Target, a transglutaminase N-terminal domain-containing protein from Bradyrhizobium liaoningense: MITLKVLHTTTYRFNEQVCLLPHRLMLRPRESRELRLISFNITMTPPAALTWAHDVFGNAIATATFQMTASNLVIASVAELQLDAVA

Starting minibinder: MKLKFTKKQKKFVLKIAMQMIENSFNSAFGDLSTIVDSKLYIDINGGVLKARFDAKVIFEVKEGGKLKKVYANLTIEVEIEIIKADYEEEEDN

The two are predicted to dock like this:
């Protein structure tokens, strides 16, 4: 069994100021027999309000809503996972 | 002593990284965006996977009833590192 740290960053750099529409995020790793989610944190720049839901397949979906325009959007997450030593 | 991915673990973490990258660019902007000039870089060394996806993105947005194109650079980075292993032989203490 190993414990993994997963760092993720998605960066958009726009050529102008834009109104950010609600952004759908599917960043939470899906659990399986071999893979367990220990922790998950997400941060947004600019700050966003997050609303969580699940689709018909059980995927966790966050909808990010923004209050202002931006020329840069950074979405960052940190996850901690356990991978079972099935192999 | 440094922890290393086994061959099967490399395959598994690569799958995780690729899924995260794919999910990121298939976000809610996907209906109003086009990805062009994309490049993917992956490095797996010891117990660390690093992946980077670079692309140019064209967004179509509606302002005052007119369509407008906005351009962006997209960078997606994923790093997966072993931070603990329950292997007696892989712990040097």
């Amino acid at each position: 069994m190993i414990t993994l740290k997963v760092l993720h960053t998605t960066t958009y750099r726009f050529n102008e100021q834009v109104c950010l529409l609600p952004h759908r995020l599917m960043l939470r790793p899906r659990e399986s027999r071999e893979l367990r989610l220990i922790s998950f944190n997400i941060t947004m720049t600019p700050p966003a309000a997050l609303t969580w839901a699940h689709d018909v397949f059980g995927n966790a979906i966050a909808t990010a809503t923004f209050q202002m325009t931006a020329s840069n959007l950074v979405i960052a997450s940190v996850a901690e996972l356990q991978l079972d030593a099935v192999a | 002593m440094k922890l290393k991915f086994t061959k099967k673990q490399k395959k598994f973490v690569l799958k995780i990284a690729m899924q995260m990258i794919e999910n990121s660019f298939n976000s809610a902007f996907g209906d109003l965006s086009t990805i062009v000039d994309s490049k993917l870089y992956i490095d797996i060394n010891g117990g660390v996977l690093k992946a980077r996806f670079d692309a140019k993105v064209i967004f179509e947005v509606k302002e005052g009833g007119k369509l407008k194109k906005v351009y962006a650079n997209l960078t997606i980075e994923v790093e997966i590192e072993i931070i603990k292993a329950d292997y007696e032989e892989e712990e040097d203490n």

All structures and binding effects described here were computed, not measured.

## Positions 24 and 79

Per the model, S to A at position 24 with E to K at position 79 probably did not alter affinity. The binder's helical A24 gave up the serine's hydrogen bond to target T10. K79 kept its backbone pairing with target L7 and added side-chain packing there. The starting design remained the current lead.

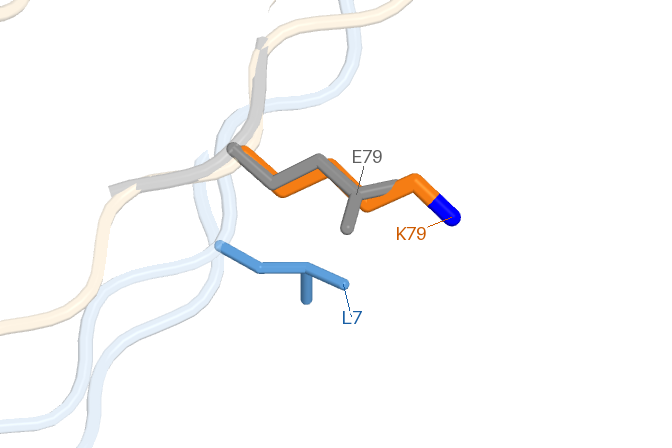
E to K at position 79 beside target L7, with the old side chain gray, the new one orange and the target blue. Here and below, any dashes link polar atoms that lie close in one sampled model; only those that persist from model to model count as bonds in the text.

## Positions 75 and 87

With T to I at position 75 and Y to E at position 87, predicted binding appeared unaffected. Position 75 paired with target T11 through its backbone, which isoleucine did equally well. The binder's Y87 had only grazed target M1 and I2, so it probably had little to lose.

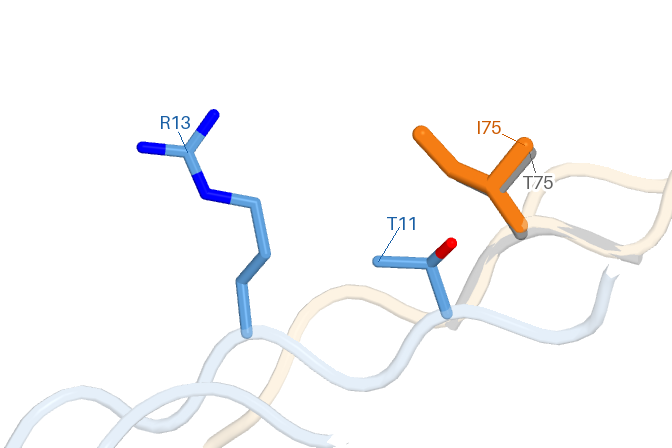
T to I at position 75, with target T11 and R13.

## Positions 59 and 80

Predicted binding with F to Q at position 59 and I to R at position 80 worsened. Q59 still lay against target Y12 and F14, and R80 against L4 and V6. Both patches are largely hydrophobic, so the likely cost was covering them with polar or charged groups, though the two effects could not be separated.

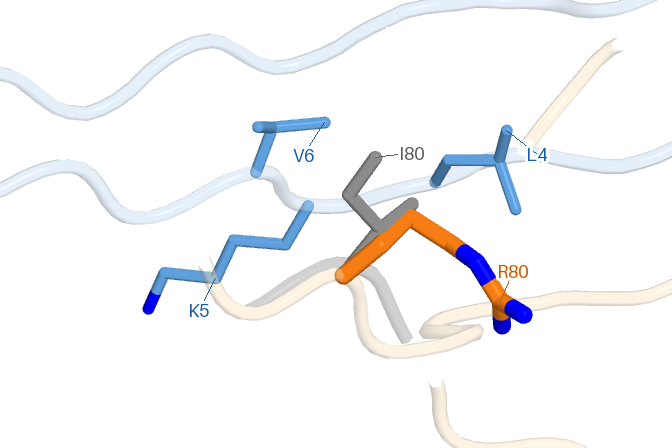
I to R at position 80, with target L4, K5 and V6.

## Positions 24 and 75

Combining S to A at position 24 with T to I at position 75 probably left modelled affinity unchanged. A24 rested against target H8, and I75 kept the backbone bond to T11. Again, the serine's hydrogen bond to target T10 seemed dispensable.

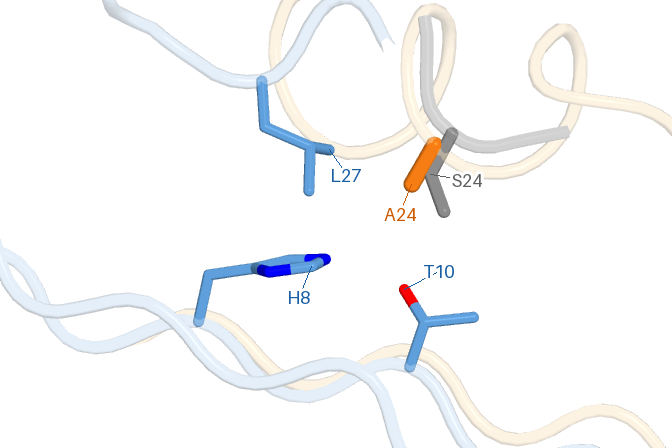
S to A at position 24, with target H8, T10 and L27.

## Positions 8 and 62

In the presence of K to R at position 8 and K to E at position 62, computed binding looked much the same. R8 reached from the helix to the target's terminal A87, which the lysine had only brushed. Position 62 had no persistent target contact with either charge.

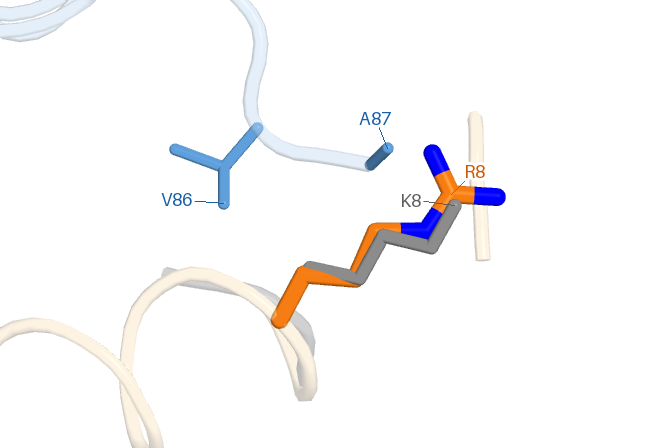
K to R at position 8, with target V86 and A87.

## Positions 81 and 84

Predicted binding held with E to Q at position 81 and K to Q at position 84. These strand residues kept their backbone bonds to target K5 and T3, respectively, which presumably made their charges unimportant.

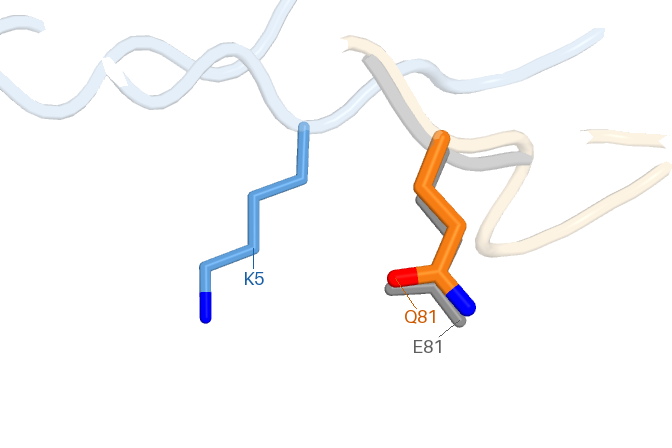
E to Q at position 81, with target K5.

## Positions 71 and 84

Per the model, Y to P at position 71 with K to Y at position 84 probably boosted affinity, and this design became the current lead. Y71 had packed and hydrogen-bonded against target N15. Proline, which has no backbone NH, lost those contacts and only skimmed R13 and F14, while Y84 kept the bond to target T3.

Elsewhere, binder Q19 met target R30, S27 bonded to the backbone of target M26, and V57 packed against target Y12. The gain may have come from this resettling, since the local contacts did not explain it.

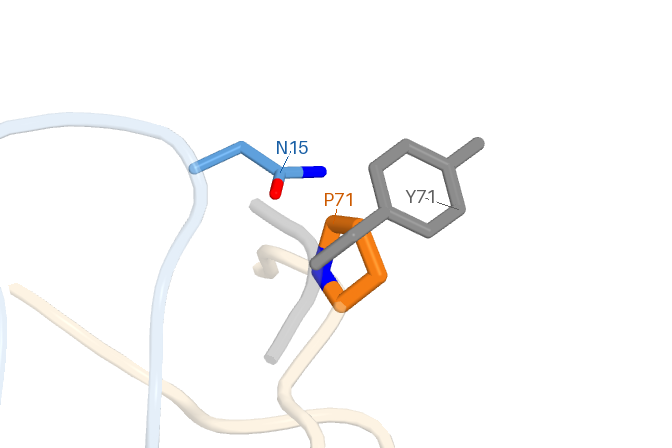
Y to P at position 71, with target N15.

## Positions 20 and 82

With M to Q at position 20 and I to K at position 82, predicted binding appeared enhanced, making this the current lead. M20 had packed against target H8 and P29, with a backbone hydrogen bond to H8. Q20 kept that bond, packed against V6 and H8, and added a side-chain bond to H8. Glutamine has about methionine's reach, with an amide that plausibly suits a histidine better.

K82 lay against target I2 as the isoleucine had. Binder A28 also gained backbone bonding to target H23, and F29 to Y12 and H23. Neither substitution was tested alone.

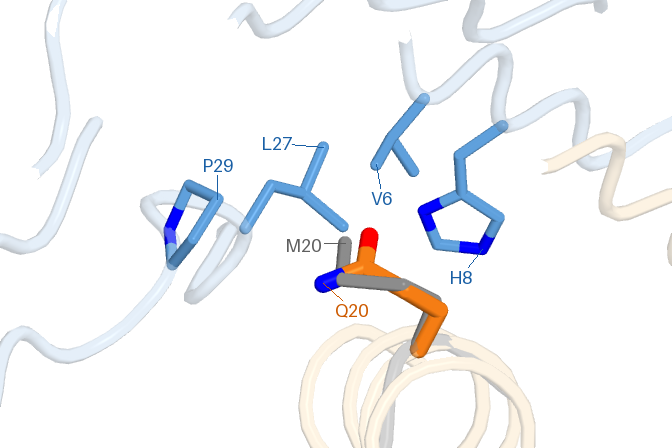
M to Q at position 20, with target V6, H8, L27 and P29.

## Positions 23 and 70

Modelled binding with N to T at position 23 and V to G at position 70 worsened. T23 packed against target M26 and L27, which the asparagine had only grazed, but G70 lost the valine's contact with target F14. Binder Q20 also loosened from target H8, and binder E63 approached the like-charged target E16. Uncovering F14 was one plausible cost among several.

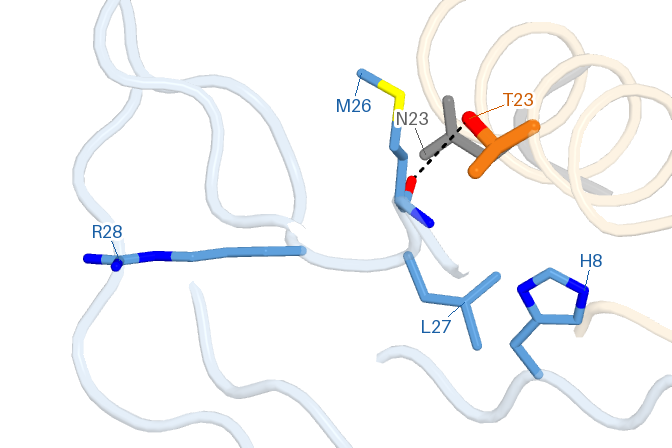
N to T at position 23, with target H8, M26, L27 and R28.

## Positions 83 and 85

The model suggested that I to S at position 83 with A to Y at position 85 lowered affinity. S83 kept the backbone bond to target T3 but lost the isoleucine's packing on T3 and K5. Y85 found no stable partner, whereas the alanine had sat lightly against target M1 and I2. Farther off, binder F12 left target L35 and F29 left target L25, hinting at a wider disturbance.

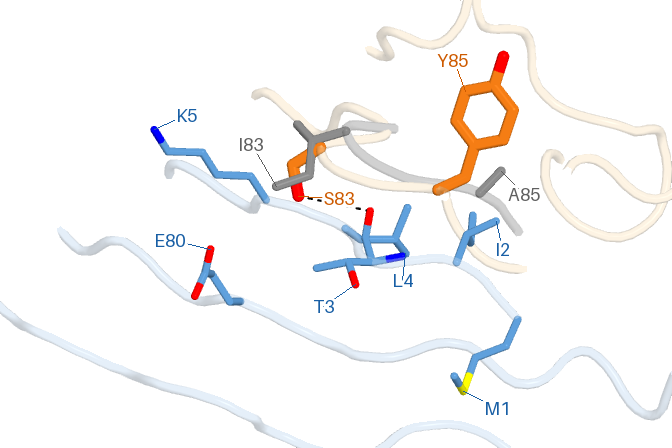
I to S at position 83 and A to Y at position 85, with target M1 through K5 and E80.

## Positions 12 and 80

In the presence of F to L at position 12 and I to F at position 80, predicted binding appeared diminished. The binder's F12 had spanned target L35 and L83, but leucine reached only L83. F80 kept target V6 and lost L4. Both replacements were hydrophobic, so shape probably mattered here as well.

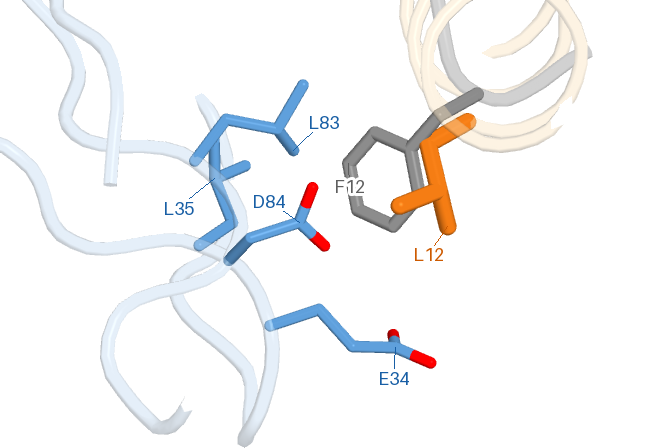
F to L at position 12, with target E34, L35, L83 and D84.

## Positions 83 and 85 again

Computed binding fell with I to E at position 83 and A to F at position 85. E83 still paired and packed with target T3 but lost K5, forming no salt bridge with it. F85, like the earlier tyrosine, made no lasting contact. Binder F12 again left target L35, and F59 lost target L20 and L73.

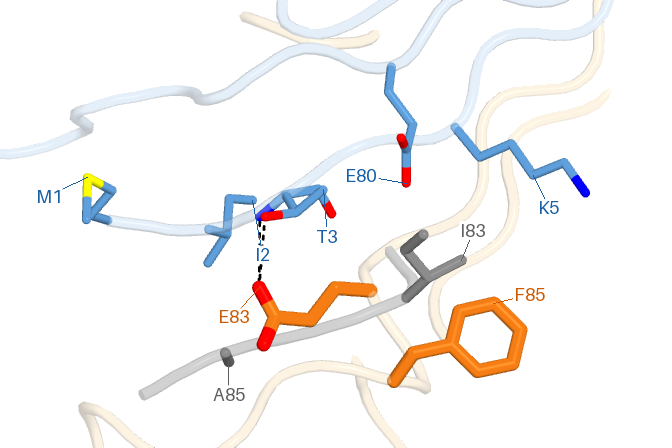
I to E at position 83 and A to F at position 85, with target M1, I2, T3, K5 and E80.

## Positions 20 and 78

Per the model, Q to N at position 20 with V to F at position 78 probably lowered affinity. N20 lost the glutamine's packing on target V6 and H8 and its bonding to H8, merely brushing L27. F78 now packed on V6 and H8, which the valine had hardly reached. The shorter amide may have fallen short, or the ring may have crowded it out.

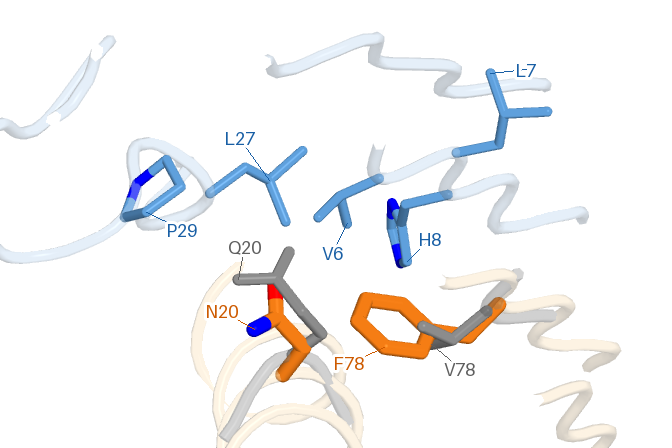
Q to N at position 20 and V to F at position 78, with target V6, L7, H8, L27 and P29.

## Positions 59 and 62

With F to K at position 59 and K to V at position 62, predicted binding appeared greatly diminished. F59 had nestled among target Y12, F14, L20 and L73, whereas lysine touched only F14 and V18. A charged chain was probably a poor filler for this hydrophobic pocket. In the current lead, K62 paired with the backbone of target C19 and packed on C19 and L21, but V62 kept only the C19 packing.

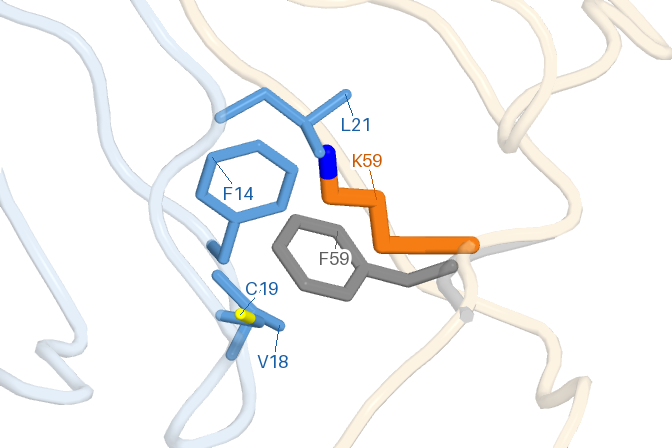
F to K at position 59, with the old binder laid onto the new pose and target F14, V18, C19 and L21 drawn.

## Positions 59 and 62 again

Predicted binding with F to Y at position 59 and K to G at position 62 held. Y59 kept a ring against target Y12 and F14, trading L20 and L73 for packing and a hydrogen bond with H23. G62 retained the backbone bond to target C19. The lysine side chain thus seemed expendable, which pointed to the lost ring or lost backbone bond as the previous design's problem.

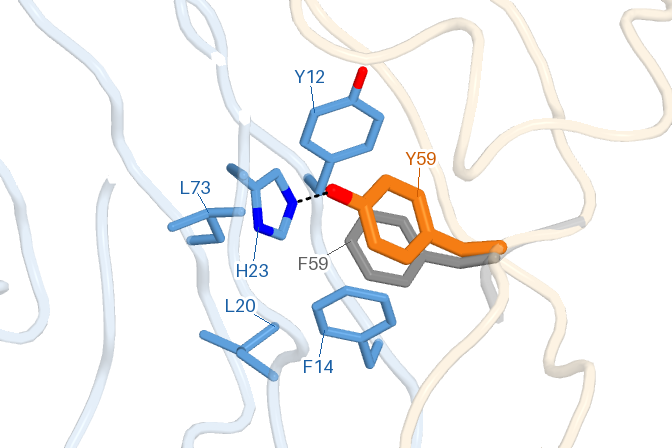
F to Y at position 59, with target Y12, F14, L20, H23 and L73.

## Positions 83 and 86

Per the model, I to T at position 83 with D to I at position 86 probably did not alter affinity. T83 lost the packing on target T3 and K5 but added a hydrogen bond to the T3 backbone. I86 stayed paired with target M1 and also packed against it. These gains may have compensated, or threonine's strand-favoring branched shape sufficed. The earlier declines could also have come from the aromatics at position 85.

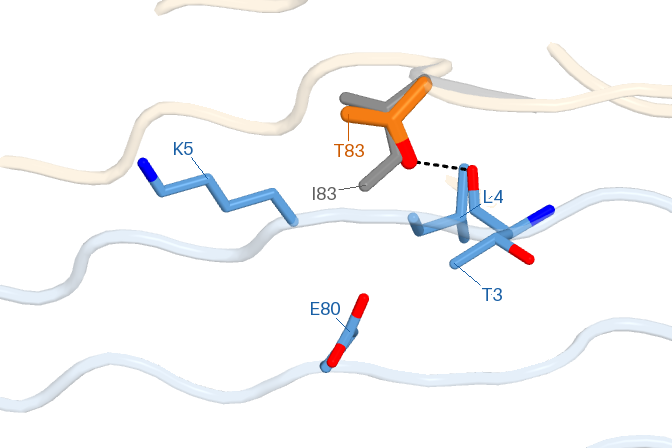
I to T at position 83, with target T3, L4, K5 and E80.

## Positions 74 and 81

In the presence of L to Y at position 74 and E to D at position 81, modelled binding appeared diminished. Y74 added target T10 to the leucine's contact with Y12, and D81 kept the backbone bond to target K5. However, binder I16 lost target L35 and L81, and Q20 lost its backbone bond to target H8. The larger ring may have nudged the helix away, though aspartate is also a poor strand former.

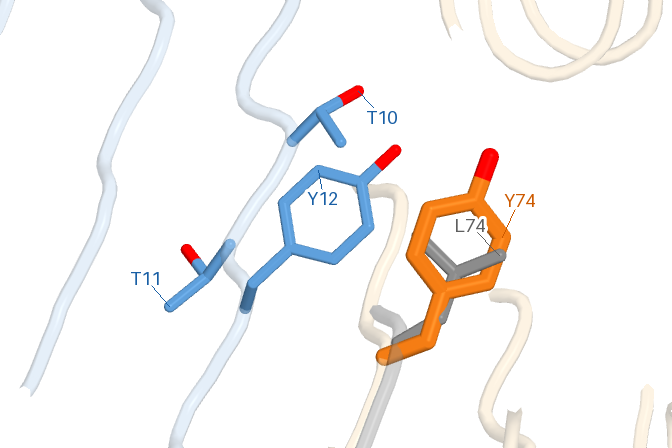
L to Y at position 74, with target T10, T11 and Y12.

## What the predictions favor

The best design carried M to Q at position 20, Y to P at position 71, I to K at position 82 and K to Y at position 84. Its predicted binding was far better than the starting design's, with a confidently modelled interface.

Final sequence: MKLKFTKKQKKFVLKIAMQQIENSFNSAFGDLSTIVDSKLYIDINGGVLKARFDAKVIFEVKEGGKLKKVPANLTIEVEIEKIYADYEEEEDN

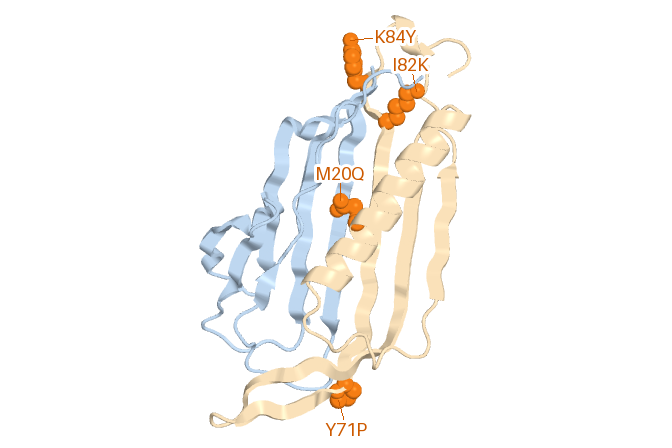
The final complex, with the target pale blue, the binder pale orange and the side chains that differ from the start as orange spheres.

The predictions favor a binder strand running from N73 to D86, paired backbone to backbone with the target from R13 to M1. Positions 75, 79, 81 and 84 along it accepted different side chains, and position 83 accepted the branched isoleucine or threonine.

The hydrophobic contacts seemed more selective. The models favor an aromatic at binder position 59 against target Y12 and F14, isoleucine at 80 against L4 and V6, and phenylalanine at 12 against L35 and L83. Binder I16 and F29, never varied, covered target L35 and L81 and the patch around Y12 and L25, respectively. Glutamine at position 20 supplied the reach and hydrogen bonding for target H8.

The predictions argue against glutamine or lysine at 59, arginine or phenylalanine at 80, shorter side chains at 12, 20 or 70, and aromatics at 74, 78 or 85. Each was seen only alongside another substitution, so these cautions remain inferences.